Nanobody changes against a DUF1871 domain-containing protein

The target was a DUF1871 domain-containing protein from Sphingomonadaceae, possibly a single domain of it, and the binder was a 119-residue nanobody.

Target sequence: MSEDTSLQMVRIVLHWAWDPIGVRGVEEAADEYDMYAPQVLKMLKANTPAEQIAGYLTSVVRDRMELPVQPDRDNDVSRMLQQLIVTSQ

Starting nanobody: DVQLVESGGGLVQAGGSLRLSCAASGFTFSSHVMYWGRQAPGKGREWVSGITPNGNTTYYADSVKGRFTISRDNAKNTLYLQMNNLKPEDTALYYCARLISGDRPGMYWGQGTQVTVSS

Predicted structure:
């Protein structure tokens, strides 16, 4: 799987599954989380444990978006990311 | 310099209406999704509503759906929130916001405008 394809798969998961702001399915907002995708892909390629990927997602919500955290969502999304990228590689 | 300045808050009785404005500067307003959020006393900040760059699609938290309407005037670089049928639980500091990219990507929040709904 090319790195560009993997990055696009991460973007899709962040938009459809993670979506802490609630823009799911809005085409004009599909890029709202794109700035976080390269770090997520880097962690996936490094075989980072799901708990650490979830910790990164939670830190973005808490520290960068300044919204209340939702750890269960972030845990579910991190496990989904690992299955999607690892399965496709 | 990104600036978001909210106005239009105040004291209103339950069942009443209020219209908030957010004056935007320092960026190409028409190119960005814009958001409203709020923070009630003693609680965390919550997302309230969002609107696409051209204004064609709007979305709302369940707690405000059907009562609040987000809109924008791209010619005036202004975001609006029309709040109808206000309830005491709507009492909060209301913020407009956008996501920013770059070295520290994240949410940029304005200073907020206070809305107080009395019973």
């Amino acid at each position: 799987m090319s790195e560009d394809t993997s990055l696009q798969m991460v973007r899709i998961v962040l938009h459809w599954a993670w979506d802490p702001i609630g823009v799911r399915g809005v085409e004009e907002a599909a890029d709202e989380y794109d700035m976080y995708a390269p770090q997520v892909l880097k962690m996936l390629k490094a075989n980072t444990p799901a708990e650490q990927i979830a910790g990164y997602l939670t830190s973005v919500v808490r520290d960068r978006m300044e919204l209340p955290v939702q750890p269960d969502r972030d845990n579910d999304v991190s496990r989904m990311l690992q299955q999607l990228i690892v399965t496709s590689q | 310099d990104v600036q978001l300045v909210e106005s239009g808050g105040g004291l209103v009785q339950a069942g009443g209406s209020l219209r908030l404005s957010c004056a935007a500067s320092g960026f190409t307003f028409s190119s960005h999704v814009m958001y409203w959020g709020r923070q009630a006393p003693g609680k965390g900040r919550e997302w309230v509503s969002g609107i696409t760059p051209n204004g064609n699609t709007t979305y709302y938290a369940d707690s405000v759906k059907g009562r609040f309407t987000i809109s924008r005037d791209n010619a005036k670089n202004t975001l609006y929130l029309q709040m109808n049928n206000l309830k005491p639980e709507d009492t909060a500091l209301y913020y407009c916001a956008r996501l920013i990219s770059g070295d520290r990507p994240g949410m940029y929040w304005g200073q907020g405008t206070q809305v107080t709904v009395s019973s």

The target site combined helical residues (Glu32, Met35, Tyr36, Arg64, Met65) with loops spanning Ile21 to Ala29 and Glu66 to Pro68. Numbering is sequential along each chain and follows no antibody scheme. All structures and effects on binding were computed predictions, and none was measured. Each mutant was built on and compared with the template, the best design so far.

The first mutant combined p.Tyr35Ser, p.Thr57Phe and p.Met107Phe. Binder Tyr35 had touched target Ile21 and Val23 and hydrogen-bonded to Glu32, while Thr57 grazed target Val26. Binder Met107 had rested on target Ile21 and Met65, sharing a backbone hydrogen bond with Arg64. The verdict was a predicted loss. No reliable pose emerged to show which change mattered.

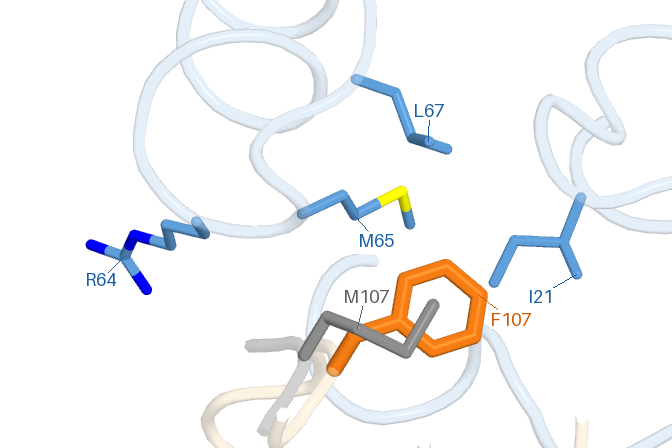
Binder p.Met107Phe overlaid on the template's pose, with the old side chain gray, the new one orange, and target Ile21, Arg64, Met65 and Leu67 blue. In every panel, a dashed line is a polar contact in that particular model; some don't hold up in repeat predictions, and the text doesn't count them.

Next came p.Pro105Leu and p.Met107Asp in CDR3. Pro105 had lain against target Met35 and Tyr36, its backbone hydrogen-bonded to the latter. Here the pair lowered predicted binding. The pose was uncertain, but aspartate plausibly suited the methionine's nonpolar surroundings poorly.

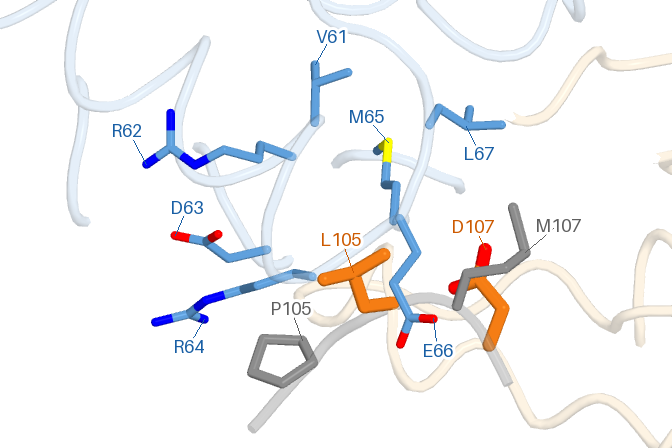
Changes p.Pro105Leu and p.Met107Asp overlaid on the template's pose, near target Val61 through Leu67.

Another mutant joined p.Ile100Asp, at a residue skimming target Met35, with p.Met107Ile, over target Ile21 and Met65. In the model, these appeared to leave the nanobody worse at binding. Without a dependable pose, the effects of charge and branching could not be separated.

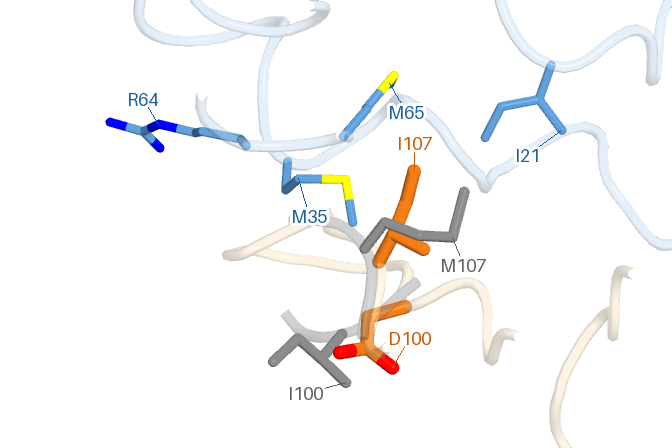
Changes p.Met107Ile and p.Ile100Asp overlaid on the template's pose, near target Ile21, Met35, Arg64 and Met65.

The single change p.Pro105Arg replaced the ring lying on target Met35 and Tyr36. The computed verdict was a loss. The new contacts were unresolved, but proline's compact shape and backbone restraint may have helped seat the loop.

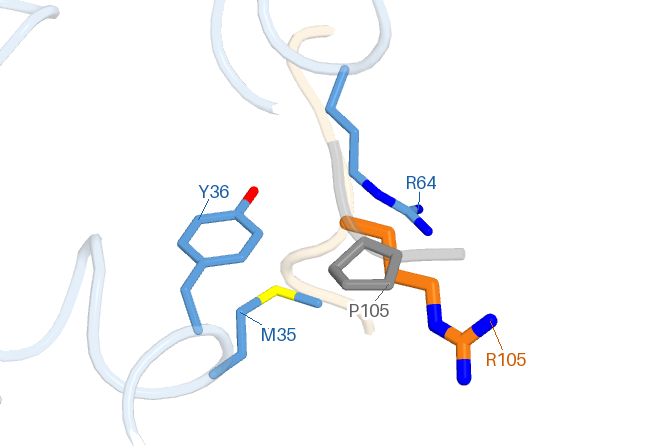
Binder p.Pro105Arg beside target Met35, Tyr36 and Arg64.

With p.Met107Leu, the side chain touching target Ile21 and Met65 was exchanged for another hydrophobic one. Here the change reduced expected binding. No trustworthy pose resulted, suggesting that methionine's flexible, unbranched shape mattered beyond its hydrophobicity.

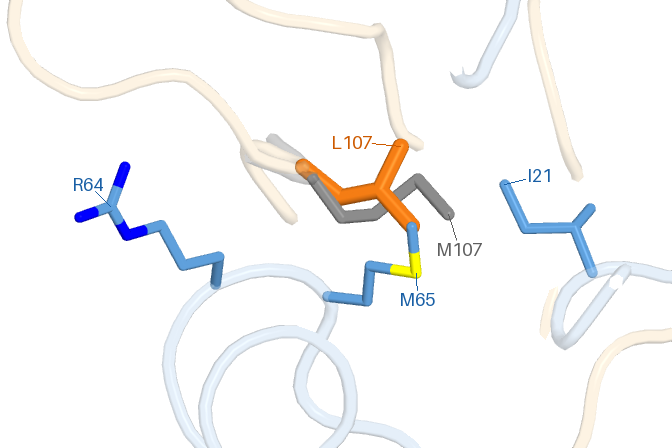
Binder p.Met107Leu with target Ile21, Arg64 and Met65.

The changes p.Val33His, p.Pro53Lys and p.Gly106Met spanned all three CDRs. Val33 had contacted target Ala29 and Glu32, Pro53 had brushed target Glu28, and Gly106 had grazed target Tyr36 and Arg64. The modelled mutant appeared worse at binding. Its placement was doubtful, and any of the larger side chains could have been responsible.

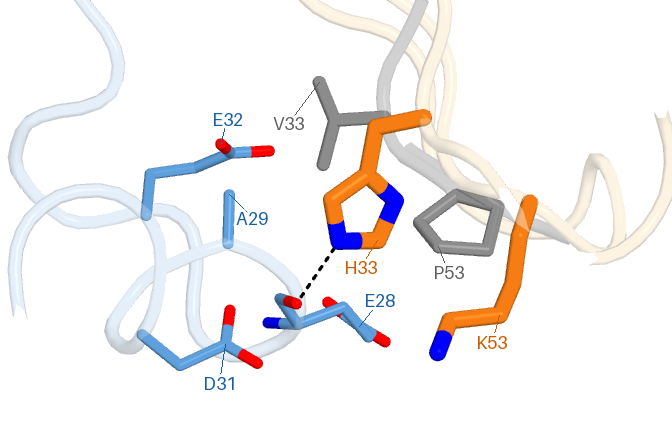
Changes p.Val33His and p.Pro53Lys near target Glu28, Ala29, Asp31 and Glu32.

The pair p.Pro105Leu and p.Met107Asp returned alongside p.Val33Lys, which replaced the valine against target Ala29 and Glu32. The verdict was a large predicted loss, with no reliable pose. Since the pair alone had cost less, lysine probably added harm despite the acidic target residues nearby.

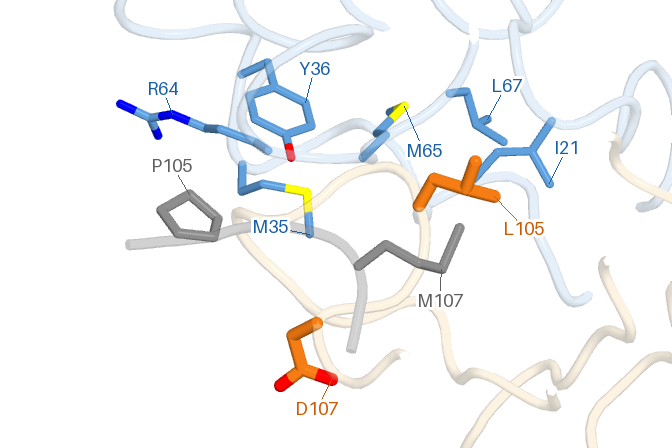
Changes p.Pro105Leu and p.Met107Asp overlaid on the template's pose, near target Ile21, Met35, Tyr36 and Met65.

The next mutant carried p.Val33Ile and p.Thr52Val. Val33 had met target Ala29 and Glu32, and Thr52 in CDR2 had met target Glu28. Here the changes raised predicted binding, and both entered the template. The new residues kept the same partners, so added nonpolar surface may have improved the fit, though neither change could be credited alone.

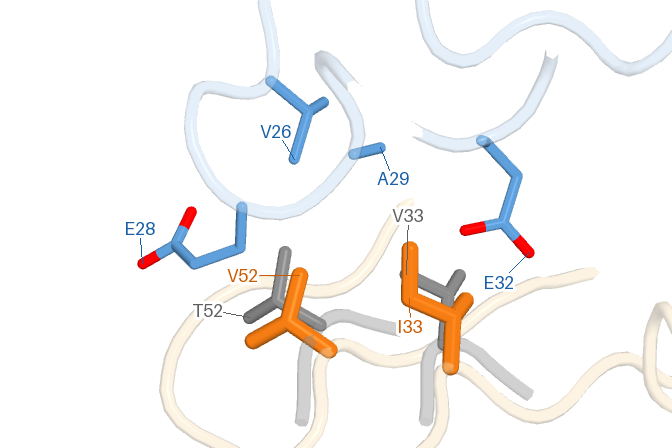
Changes p.Val33Ile and p.Thr52Val beside target Val26, Glu28, Ala29 and Glu32.

Then p.Tyr35Arg and p.Pro105Ala were combined. Tyr35 had bridged target Ile21, Val23 and Glu32, while Pro105 sat on target Met35 and Tyr36, its backbone now bonded to both Tyr36 and Arg64. In the model, the nanobody appeared far worse at binding. The pose was unreliable, but removing both rings probably sacrificed close packing.

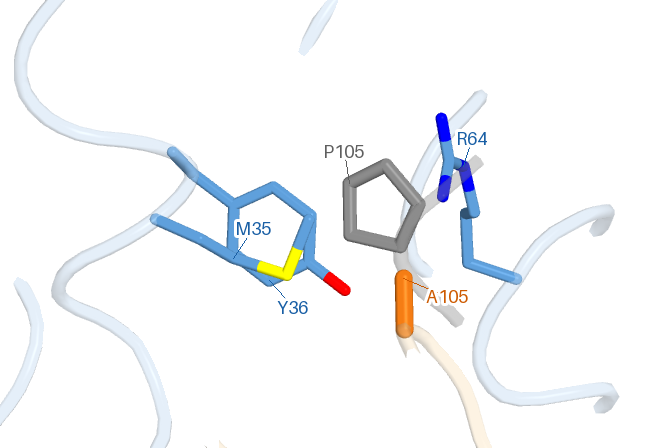
Binder p.Pro105Ala with target Met35, Tyr36 and Arg64.

In CDR2, p.Val52Trp, p.Thr57Val and p.Tyr59Phe came together. Val52 had contacted target Glu28, Thr57 had skimmed target Val26 and Glu28, and Tyr59 had covered target Gly22 and Val23. The computed verdict was a heavy loss. Tryptophan may have been too bulky, although there was no dependable pose to support this.

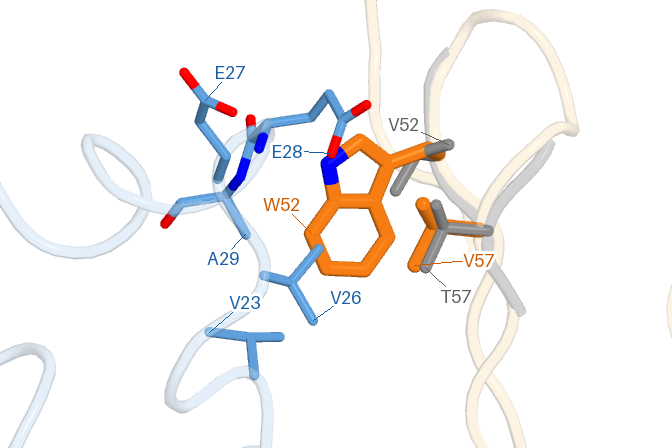
Changes p.Val52Trp and p.Thr57Val overlaid on the template's pose, near target Val23, Val26 and Glu28.

Another mutant combined p.Tyr59Met, p.Arg104Phe and p.Gly106Arg. Tyr59 had lain on target Gly22 and Val23. Binder Arg104 and Gly106 had only brushed target Arg64, the glycine also grazing target Tyr36. Here the changes improved expected binding, and all three joined the template. Met59 reached target Val23 and Val26, while Phe104 and Arg106 both settled against target Arg64. Aromatic rings and even other arginines can stack on arginine's flat end, which may have helped, but the contributions were not isolated.

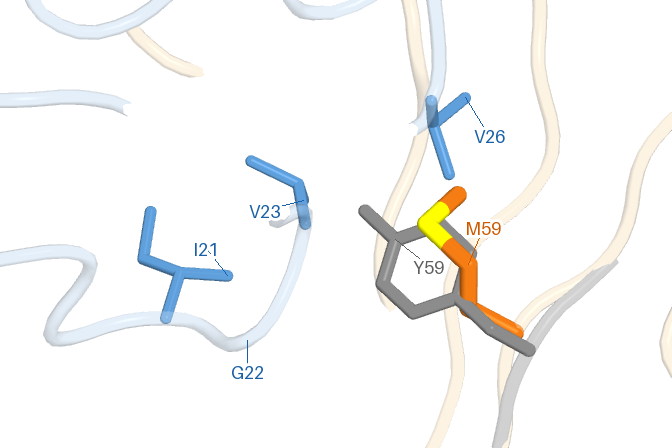
Binder p.Tyr59Met near target Ile21, Gly22, Val23 and Val26.

The changes p.Phe104Glu and p.Pro105Tyr replaced the phenylalanine on target Arg64 and the proline on target Met35 and Tyr36. The modelled nanobody appeared worse at binding. Glu104 traded packing on target Arg64 for a backbone hydrogen bond, while Tyr105 kept proline's contacts except its bond to that arginine. Elsewhere, binder Trp47 gained target Gly22 and binder Ile33 lost target Glu32. Packing around the arginine seemed more useful than an opposite charge, though the proline's loss confounded this.

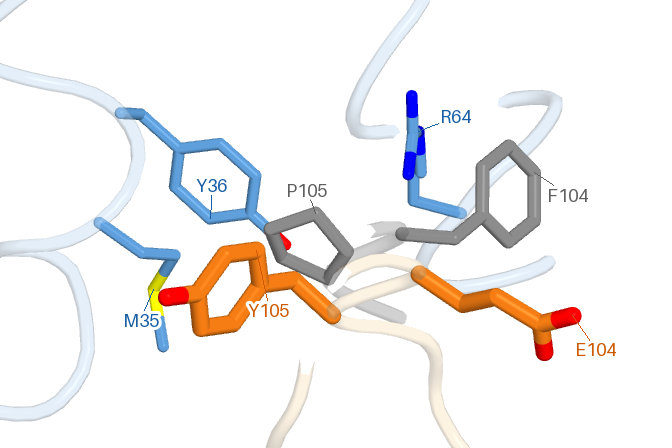
Changes p.Pro105Tyr and p.Phe104Glu beside target Met35, Tyr36 and Arg64.

On its own, p.Arg106Tyr altered the other side chain resting on target Arg64. The verdict was a large predicted loss. Tyr106 kept that contact, but Ile33 left target Glu32 and Pro105 lost its backbone bond to target Tyr36. The stiff ring may have shifted the loop, but the contacts did not clearly explain so large a drop.

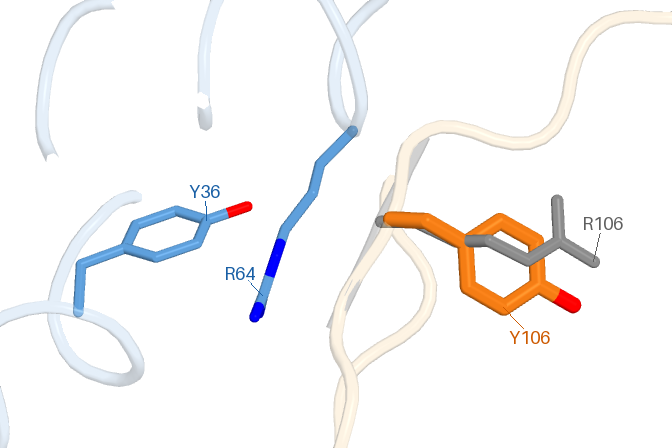
Binder p.Arg106Tyr with target Tyr36 and Arg64.

Next were p.Ile33Tyr, p.Ser101Leu and p.Arg106Gln. Ile33 had touched target Ala29 and Glu32, Ser101 had scarcely reached target Met35, and Arg106 had leaned on target Arg64. Here the changes sharply lowered predicted binding. With the pose unresolved, crowding by the tyrosine and loss of the arginine were both plausible causes.

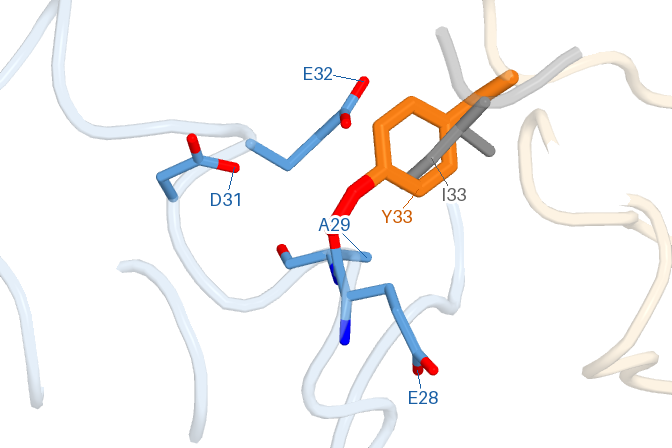
Binder p.Ile33Tyr near target Glu28, Ala29, Asp31 and Glu32.

The pair p.Val52Arg and p.Met59Phe replaced the valine on target Glu28 and the methionine on target Val23 and Val26. In the model, binding appeared much weaker. No reliable pose formed, and any attraction between the arginine and target Glu28 was perhaps outweighed by poor fit at either position.

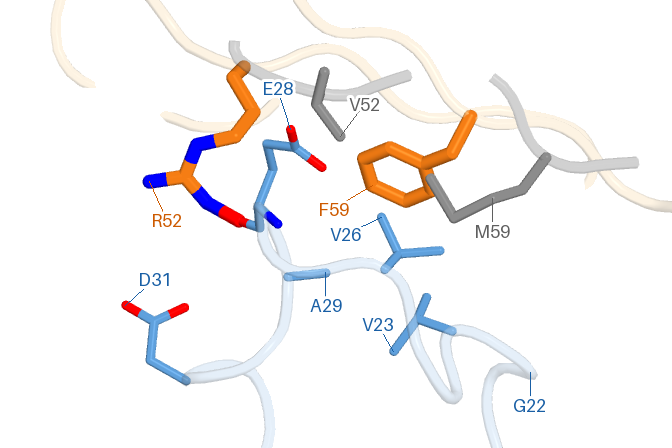
Changes p.Met59Phe and p.Val52Arg beside target Val23, Val26 and Glu28.

The change p.Met107Phe, over target Ile21 and Met65, was then tried alone. The computed verdict was a large loss. Its contacts were uncertain, but as with leucine, the likely problem was shape.

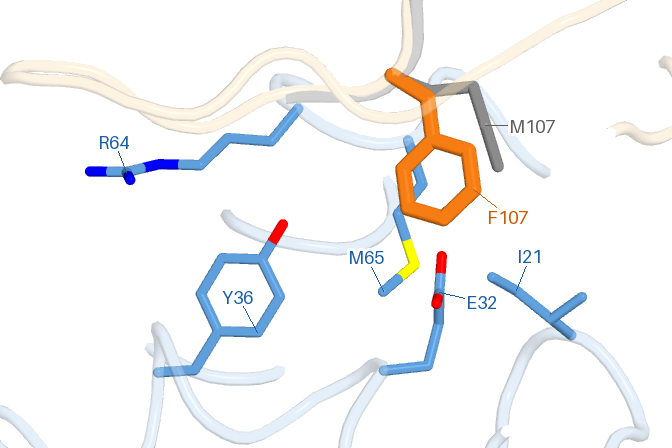
Binder p.Met107Phe among target Ile21, Glu32, Tyr36, Arg64 and Met65.

With p.Val52Gln and p.Ile100Tyr, the residue against target Glu28 and the one grazing target Met35 both became larger and more polar. Here the pair greatly reduced expected binding. The pose was doubtful, but every mutant with a large residue at binder position 52 had fared badly, hinting at limited room, although none isolated that change.

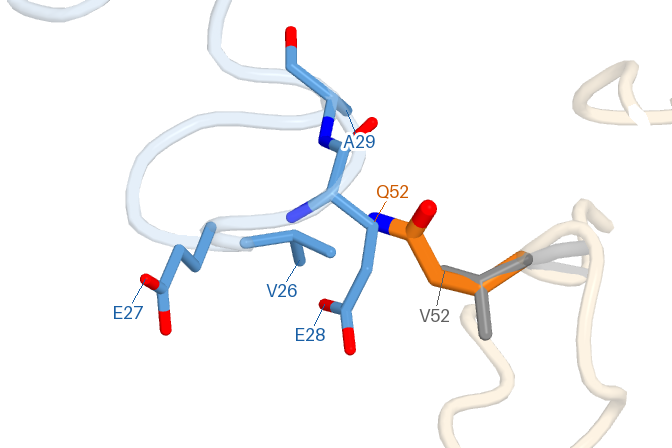
Binder p.Val52Gln overlaid on the template's pose, near target Val26, Glu27, Glu28 and Ala29.

The change p.Leu99Val shortened a CDR3 residue that had touched target Ile21 and Glu32. In the model, it appeared to leave the nanobody better at binding, and it was kept. Val99 retained only target Glu32, which binder Ile33 no longer touched, and Pro105 lost its backbone bond to target Tyr36. These contacts did not explain the gain, though a smaller side chain may have eased crowding.

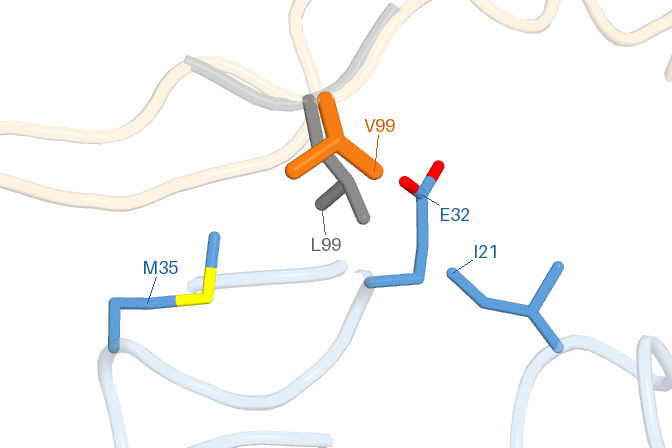
Binder p.Leu99Val with target Ile21, Glu32 and Met35.

The best design carried p.Val33Ile, p.Thr52Val, p.Tyr59Met, p.Leu99Val, p.Arg104Phe and p.Gly106Arg. It was predicted to bind far better than the starting nanobody, with moderate confidence in its interface.

Final nanobody: DVQLVESGGGLVQAGGSLRLSCAASGFTFSSHIMYWGRQAPGKGREWVSGIVPNGNTTMYADSVKGRFTISRDNAKNTLYLQMNNLKPEDTALYYCARVISGDFPRMYWGQGTQVTVSS

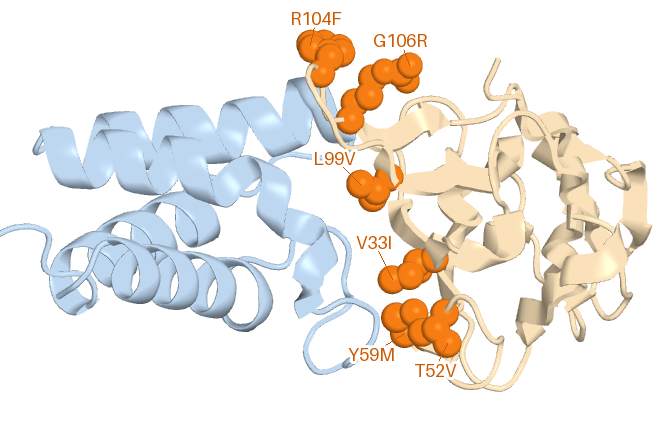
The whole final complex, with the target pale blue, the binder pale orange and side chains differing from the start as orange spheres.

Overall, the predictions favored a binder that covered target Ile21 with Tyr35, Trp47 and Met107, with the tyrosine also hydrogen-bonded to target Glu32. In the binder's framework, which was never varied, Arg45 formed a salt bridge with target Glu66, and Trp109 engaged target Met65 through Leu67. CDR3 did best with flexible Met107, compact Pro105 and small Val99, and with Phe104 and Arg106 against target Arg64. Modest aliphatic residues suited binder positions 33 and 52, as did methionine at 59. The predictions most directly disfavored leucine or phenylalanine at 107, arginine at 105 and tyrosine at 106. Combined changes also argued against replacing Tyr35 and against bulky or positively charged residues at 33 and 52, despite the acidic target surface facing them.